# Mutating an antibody Fv against a Micromonospora YbaB/EbfC protein

The binder covers a helical face, a strand edge and neighbouring loops on its target, a YbaB/EbfC family DNA-binding protein from Micromonospora. None of these designs has been made or assayed, so all structures and binding effects are predictions.

Target sequence: MNVESLRRICDDMVAAMTRAVEFAERAPHTEYEATSPGGEVTVRVSGAKELLEIQIDRRAKRTVDNLTLGELVTQTIRSAELLADDARAQLLDGTSIGGFAVGDVLRDPGELLSRFQPSR

Starting Fv: VH: QITLKESGPTLVKPTQTLTLTCSFSGFSLSTSNVQAGWIRQPPGKALEWLALILRSGKALHTTSLKTRLTISKDTSKNQVVLTMTNMDPVDTATYYCARMKAPEGGIFGPFDIWGQGTTVTVSS VL: ELVLTQPPSVSAAPGQKVTISCSGSSSTFRYLLVSWYQQLPGTAPKLLIYDNKRANSGIPDRFSGSKSGTSATLGITGLQTGDEADYYCGTGDYNNLAYVFGGGTELTVL

Here is the predicted structure of the unmutated complex.
């Protein structure tokens, strides 16, 4: 490994660390919103996946039984978390270390692992 | 006008890996409310959903085939790619790609535009 | 895991009305939005109905969607021989993060 290659790796590491710090500082202050298919439940989470708000439509409060409403809330929380995960991966796009795209690894770590495992 | 076109082999042997490509014309995969998926249909049988790639690139797969399926997108080529490992004669089907238009804040919506499909036969 | 159940076949004479049902196995199905797809012989599926509304103005008014309780319904009035097709319902399963189609219904116009 020559000096130029080593310097590039070091520069990549500094850039990646800088972006990671920026993400960690920004994540609690970004918000992601999901809705149930019929609009019965709306959930907001932070980029750090903190649950910020659950809104239940007035009609849904009167017409949806408690068990089903709990399922809708759970499903909508999952949707909001999926949107937050998605944004985290996108935010790290353009970050690489030694030629590895960090955003792609966060998006699908299982796909990356399959590339390095022998086929059966 | 927005069109989708499937491409790939029409004949594969058992145990081989199938790779299918869906090319989009007239629309960009990078829009915030558009997703793409793959659906297959064995001869004379029902539609079977296989996989969906979200606008971000995160993949969802049908549970029964999750270990055999990989879906990815290349927004620069405006393409979605399906890979299915360890093909078997029972996987003989017509494979469709389709665009899903999910609502803001939602994960699922209708498959509003379909490709014409490509028939894949798995035979020795 | 959500299962969508459709009758295997329905038939009616030209000019008549037919309905095709789609029943969901999950308690949350009532609150899901349902799509209906038409597949003419030898062709790709085509979206007809989403959320009980025609997908676009090119879909004839005689196609309609409704949903009540745990059942969604596709209605077709003024049946024509060109309506002979397979019809599928579909929706998202938010518990398993998967899309689901019904088993399909073969419409015959006699």
């Amino acid at each position: 490994m020559n000096v130029e290659s080593l310097r590039r790796i070091c520069d990549d590491m500094v850039a990646a660390m800088t972006r990671a710090v920026e993400f960690a500082e920004r994540a609690p202050h970004t918000e992601y919103e999901a809705t149930s298919p019929g609009g019965e439940v709306t959930v907001r989470v932070s980029g750090a996946k903190e649950l910020l708000e659950i809104q239940i439509d007035r009609r849904a409060k009167r017409t949806v039984d408690n068990l089903t409403l709990g399922e809708l809330v759970t499903q909508t929380i999952r949707s909001a978390e999926l949107l937050a995960d998605d944004a985290r991966a996108q935010l790290l796009d353009g970050t690489s270390i030694g030629g590895f795209a960090v955003g792609d690894v966060l998006r699908d770590p299982g796909e990356l692992l399959s590339r390095f495992q022998p086929s059966r | 006008q927005i069109t989708l076109k499937e491409s790939g082999p029409t004949l594969v042997k058992p145990t081989q890996t199938l790779t299918l490509t869906c090319s989009f014309s007239g629309f960009s995969l990078s829009t915030s409310n558009v997703q793409a998926g793959w659906i297959r249909q064995p001869p004379g049988k029902a539609l079977e959903w296989l996989a969906l790639i979200l606008r971000s690139g995160k993949a969802l797969h049908t549970t029964s085939l999750k270990t055999r399926l990989t879906i990815s997108k290349d927004t620069s080529k405006n393409q979605v790619v399906l890979t299915m490992t360890n093909m078997d004669p029972v996987d003989t089907a017509t494979y469709y790609c389709a665009r899903m238009k999910a609502p803001e804040g939602g994960i699922f919506g209708p498959f509003d535009i379909w490709g014409q499909g490509t028939t894949v036969t798995v035979s020795s | 895991e959500l299962v969508l159940t459709q009758p295997p076949s329905v038939s009616a004479a030209p000019g008549q009305k037919v309905t095709i049902s789609c029943s969901g196995s999950s308690s949350t199905f009532r609150y899901l939005l349902v799509s209906w797809y038409q597949q003419l012989p030898g062709t790709a599926p085509k979206l007809l109905i989403y959320d009980n509304k025609r997908a676009n103005s090119g879909i004839p008014d005689r196609f309609s969607g409704s949903k009540s309780g745990t059942s969604a319904t596709l209605g077709i009035t003024g049946l024509q021989t060109g309506d002979e097709a397979d019809y599928y319902c579909g929706t998202g399963d938010y518990n398993n993060l998967a899309y689901v189609f019904g088993g399909g219904t073969e419409l015959t116009v006699l």

Numbering is sequential along each chain. Binder residues are marked VH or VL, and unmarked residues belong to the target. Initially, VL covers loop residue P37 and the helix from T68 to R78, while VH meets T35, S79, L82, D86 and R107. Each round is compared with the working design, the best so far.

## 1. VL T28V and VL Y31W

VL T28V with VL Y31W is predicted to bind more loosely than the starting design. Originally, VL T28 touches E71 and L72 and hydrogen-bonds to Q75, while VL Y31 rests against E40, V64, T68 and L72. Valine lacks the hydroxyl and tryptophan adds bulk, but the variant cannot be placed reliably, leaving the cause open.

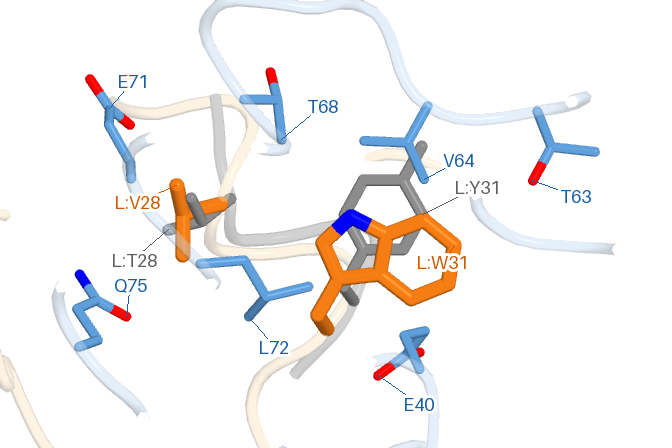
VL T28V and VL Y31W near E40, T68, L72 and Q75, with old side chains gray, new ones orange and target residues blue. Here and below, any dashes link polar atoms that lie close in one sampled model; the discussion ignores those that don't recur across predictions.

## 2. VL S27D and VL Y94F

The VL S27D and VL Y94F mutations compromise predicted affinity. VL S27 ordinarily hydrogen-bonds to E71, and VL Y94 lies against P37 and Q75. The new contacts are uncertain, though aspartate might repel E71 and the tyrosine hydroxyl might be missed.

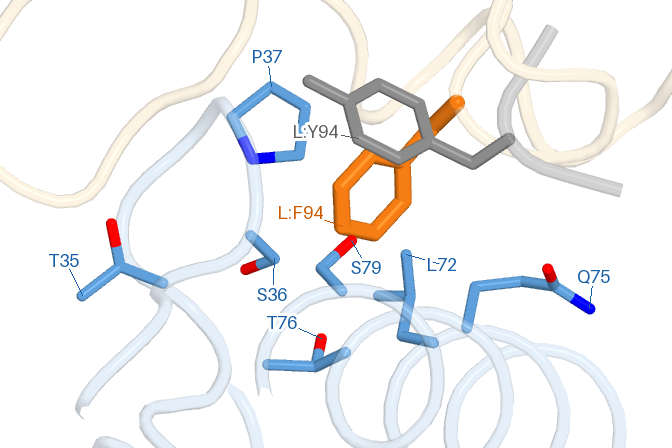
VL Y94F beside P37, Q75 and S79.

## 3. VL Y94H

VL Y94H is expected to impair binding. No dependable complex emerges, but histidine's smaller, more polar ring may bridge P37 and Q75 less well than tyrosine's.

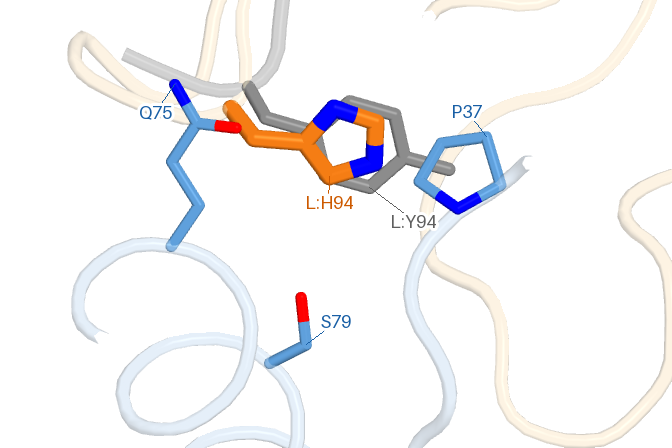
VL Y94H with P37, Q75 and S79.

## 4. VL Y94K

The prediction flags VL Y94K as probably looser than the working design, which remains the starting Fv. The variant's position is unresolved. A flexible, charged side chain plausibly substitutes poorly for an aromatic face against P37.

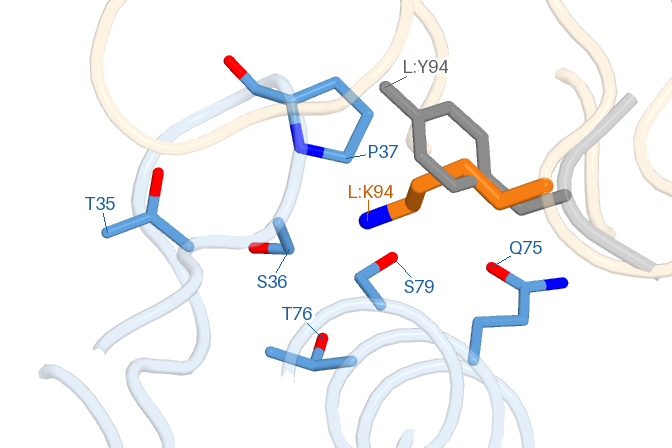
VL Y94K near P37, Q75 and S79, with the variant superimposed on the earlier pose.

## 5. VH R55Q and VL L97F

The VH R55Q and VL L97F mutations greatly boost predicted affinity, and both are carried forward. VL L97 has no lasting contact, whereas VL F97 lies against R78, S79 and L82. VH R55 only grazes L83, and glutamine finds no stable partner.

Elsewhere, VH K58 gains packing and a backbone hydrogen bond with D86, VH I107 shifts from L82 to L83, and VH S56 loses its backbone bond to R107. The new ring covering the helix is the likelier source of the gain, although neither mutation is tried alone.

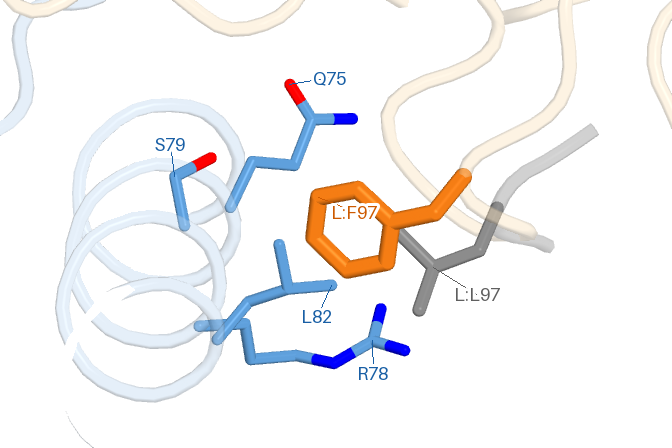
VL L97F alongside R78, S79 and L82.

## 6. VL R30I and VL L33Y

VL R30I with VL L33Y is expected to impair binding severely. VL position 30 has no persistent contact before or after. VL Y33 keeps leucine's packing against P37 and hydrogen-bonds to its backbone, while VL L32 gains contact with P37 and VL Y31 forms a main-chain bond with G38. These added contacts do not explain the loss.

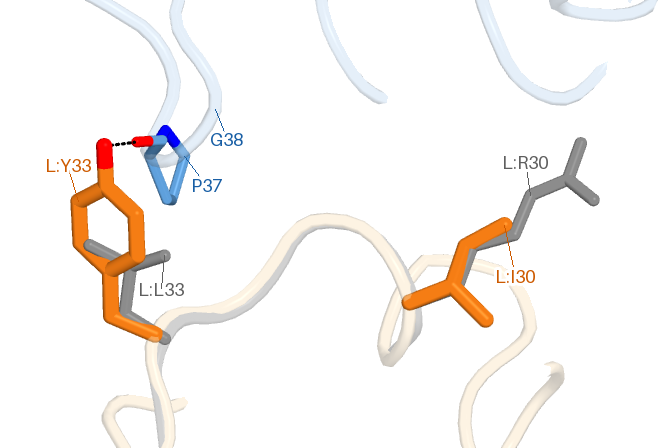
VL R30I and VL L33Y with P37 and G38, the old binder superimposed on the new pose.

## 7. VL Y94D and VL F97P

VL Y94D with VL F97P is predicted to be far looser than the working design. The pair removes the CDR-L3 rings that cover P37, Q75, R78, S79 and L82, and proline may also distort the loop. Without a trustworthy model of the complex, both explanations remain tentative.

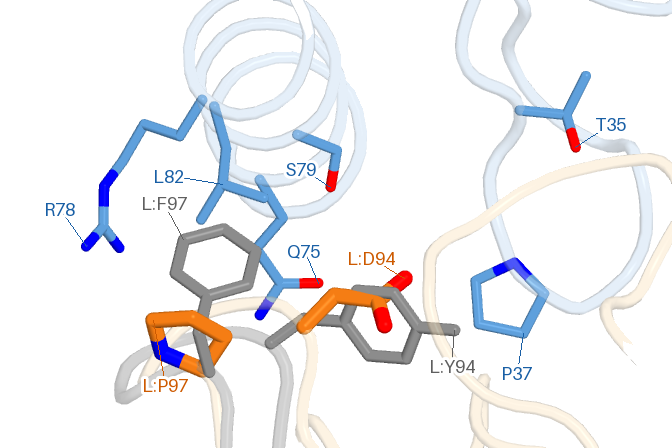
VL Y94D and VL F97P near P37, Q75, R78 and L82, with the variant overlaid on the earlier pose.

## 8. VH L60Q and VL Y94F

The VH L60Q and VL Y94F mutations sharply compromise computed affinity. Beforehand, VH L60 skims L82 and VL Y94 meets P37 and Q75; afterwards, the binding geometry is uncertain. The recurrence of VL Y94F in a losing pair suggests that the hydroxyl matters, but polar glutamine beside L82 could also contribute.

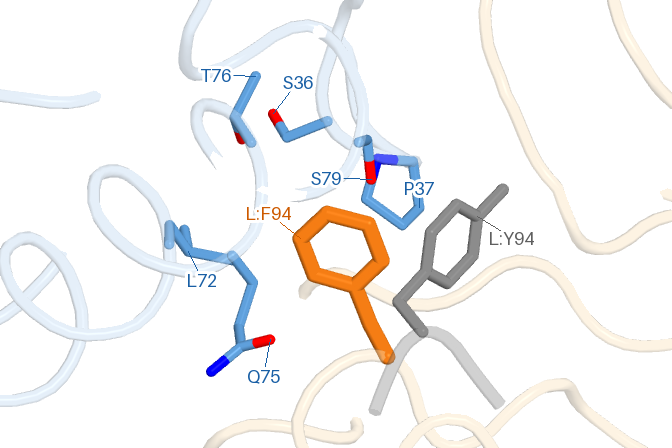
VL Y94F among S36, P37, L72 and Q75.

## 9. VH E104Q and VH I107T

VH E104Q with VH I107T probably impairs binding, according to the prediction. VH position 104 only brushes T35 either way. VH I107 sits against S79 and L83, whereas threonine scarcely reaches S79, suggesting a cost in nonpolar packing.

VH K58 trades its backbone bond to D86 for a salt bridge, VH S56 stops packing against D86, and VL S27 loses its bond to E71. New hydrogen bonds to T35 and R78 apparently do not compensate.

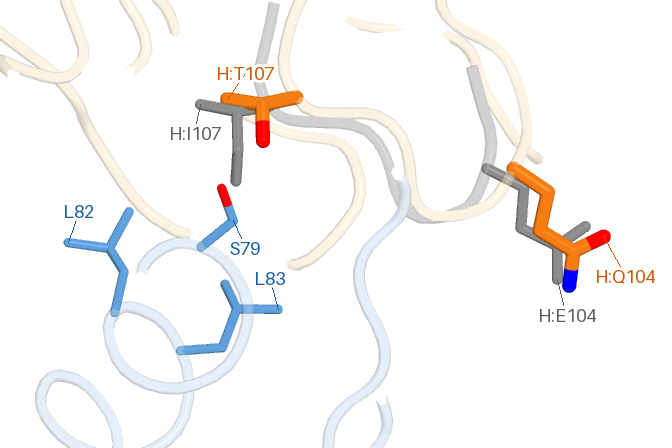
VH E104Q and VH I107T with S79, L82 and L83.

## 10. VL Y94T

VL Y94T is flagged as looser than the working design in the prediction. Threonine hydrogen-bonds to Q75 but gives up tyrosine's packing against P37 and Q75. VL S27 and VL T28 also lose contacts with E71, and the latter loses its bond to Q75. Tyrosine may therefore both fill this site and help seat CDR-L1.

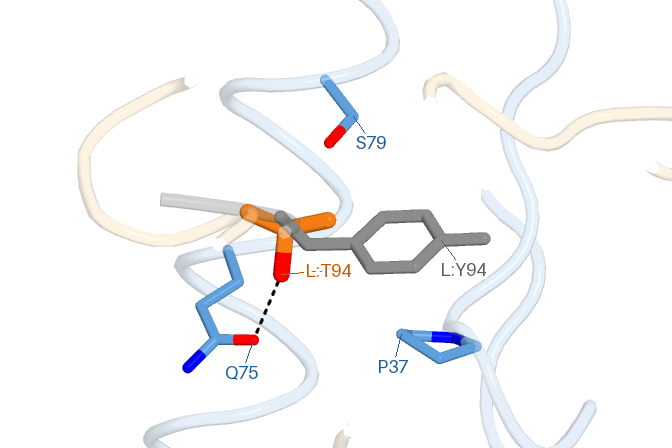
VL Y94T next to P37, Q75 and S79.

## 11. VH G106I and VH I107V

The VH G106I and VH I107V mutations boost modelled affinity and join the working design. Where VH G106 hardly meets T35, isoleucine presses against T35 and P37. VH V107 retains S79 and exchanges L83 for L82, which VH L54 now also contacts. Added nonpolar coverage plausibly explains the gain, though the mutations' shares cannot be separated.

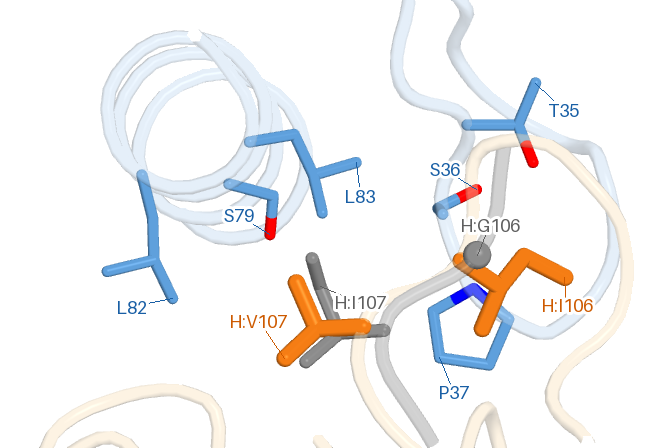
VH G106I and VH I107V with T35, P37, S79 and L82.

## 12. VH S56R

VH S56R is expected to improve binding and is retained. By this stage the serine only grazes Q90. Arginine lies along D86, A87 and Q90, hydrogen-bonds to Q90, and makes backbone bonds with D86 and Q90. VH L54 and the VH G57 backbone also engage D86. No salt bridge appears, so closer seating of CDR-H2 may matter more than charge.

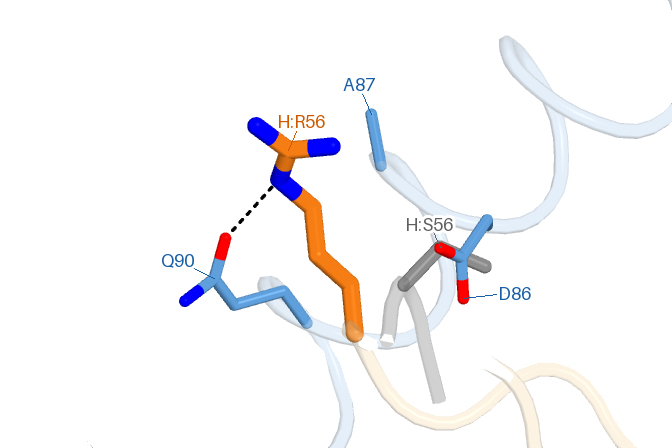
VH S56R beside D86, A87 and Q90, with the old binder overlaid on the new pose.

## 13. VH R56G and VL T28V

VH R56G with VL T28V is predicted to be about level with the working design and is not adopted. Glycine loses arginine's side-chain contacts but keeps the backbone bonds to D86 and Q90, suggesting that these matter most. VL V28 still touches E71 but loses L72 and the bond to Q75. Opposing effects of the mutations could also cancel.

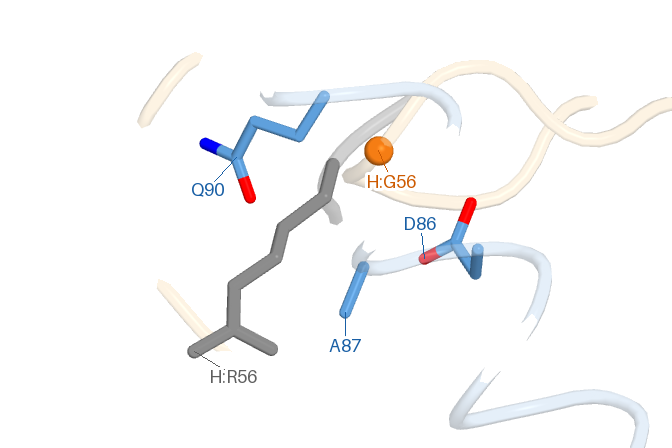
VH R56G with D86, A87 and Q90.

## 14. VL L32W and VL F97Y

The VL L32W and VL F97Y mutations leave predicted affinity essentially unchanged, and the working design stands. VL L32 merely brushes P37, whereas tryptophan covers S36, P37, L72 and Q75 and hydrogen-bonds to Q75. VL Y97 keeps R78 and L82 but loses S79. VH L54 and VH K58 release L82, VH V107 gains L83, and VL S27 switches from E71 to T68. These gains and losses may balance.

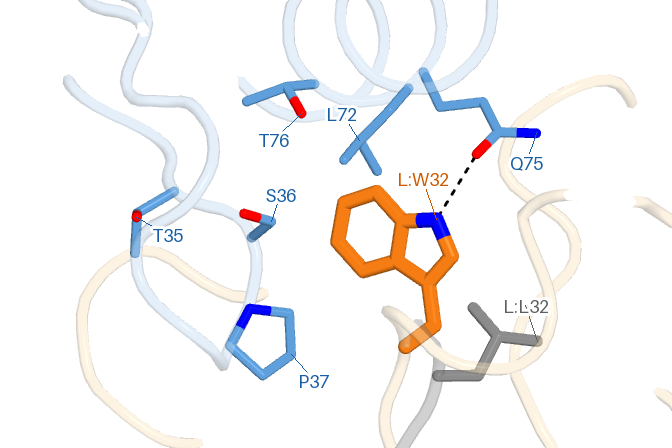
VL L32W near S36, P37, L72 and Q75.

## Final design and interface preferences

The best design comes from round 12 and is predicted to bind far better than the start. It carries VH R55Q, VH S56R, VH G106I, VH I107V and VL L97F.

Final Fv: VH: QITLKESGPTLVKPTQTLTLTCSFSGFSLSTSNVQAGWIRQPPGKALEWLALILQRGKALHTTSLKTRLTISKDTSKNQVVLTMTNMDPVDTATYYCARMKAPEGIVFGPFDIWGQGTTVTVSS VL: ELVLTQPPSVSAAPGQKVTISCSGSSSTFRYLLVSWYQQLPGTAPKLLIYDNKRANSGIPDRFSGSKSGTSATLGITGLQTGDEADYYCGTGDYNNFAYVFGGGTELTVL

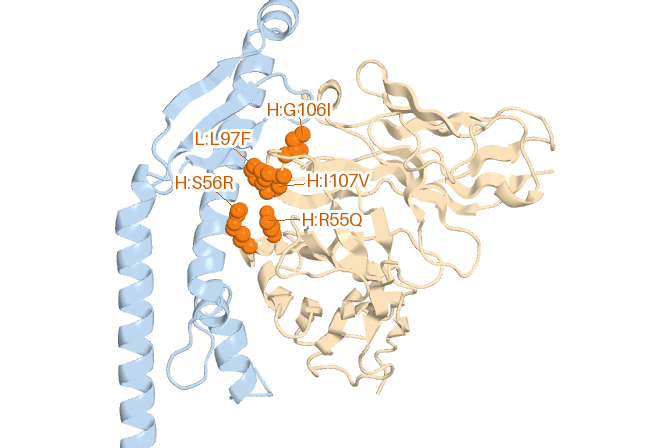
The final complex, with the target pale blue, the binder pale orange and side chains that differ from the start as orange spheres.

The predictions favor aromatic residues in CDR-L3: tyrosine at VL 94 against P37 and Q75, and phenylalanine at VL 97 over R78, S79 and L82. They also favor nonpolar side chains at VH 106 and VH 107, facing P37 and the helix. Arginine is preferred to serine at VH 56, perhaps chiefly for backbone bonds to D86 and Q90. VL S27, VL T28 and VL Y31 continue to cover the region around E71 and L72.

The clearest change to avoid is replacing VL Y94. Evidence from paired mutations also cautions against polar residues at VH 60 or VH 107, aspartate at VL 27, proline at VL 97, and added bulk at VL 31 or VL 33. Extra contacts alone do not ensure tighter predicted binding.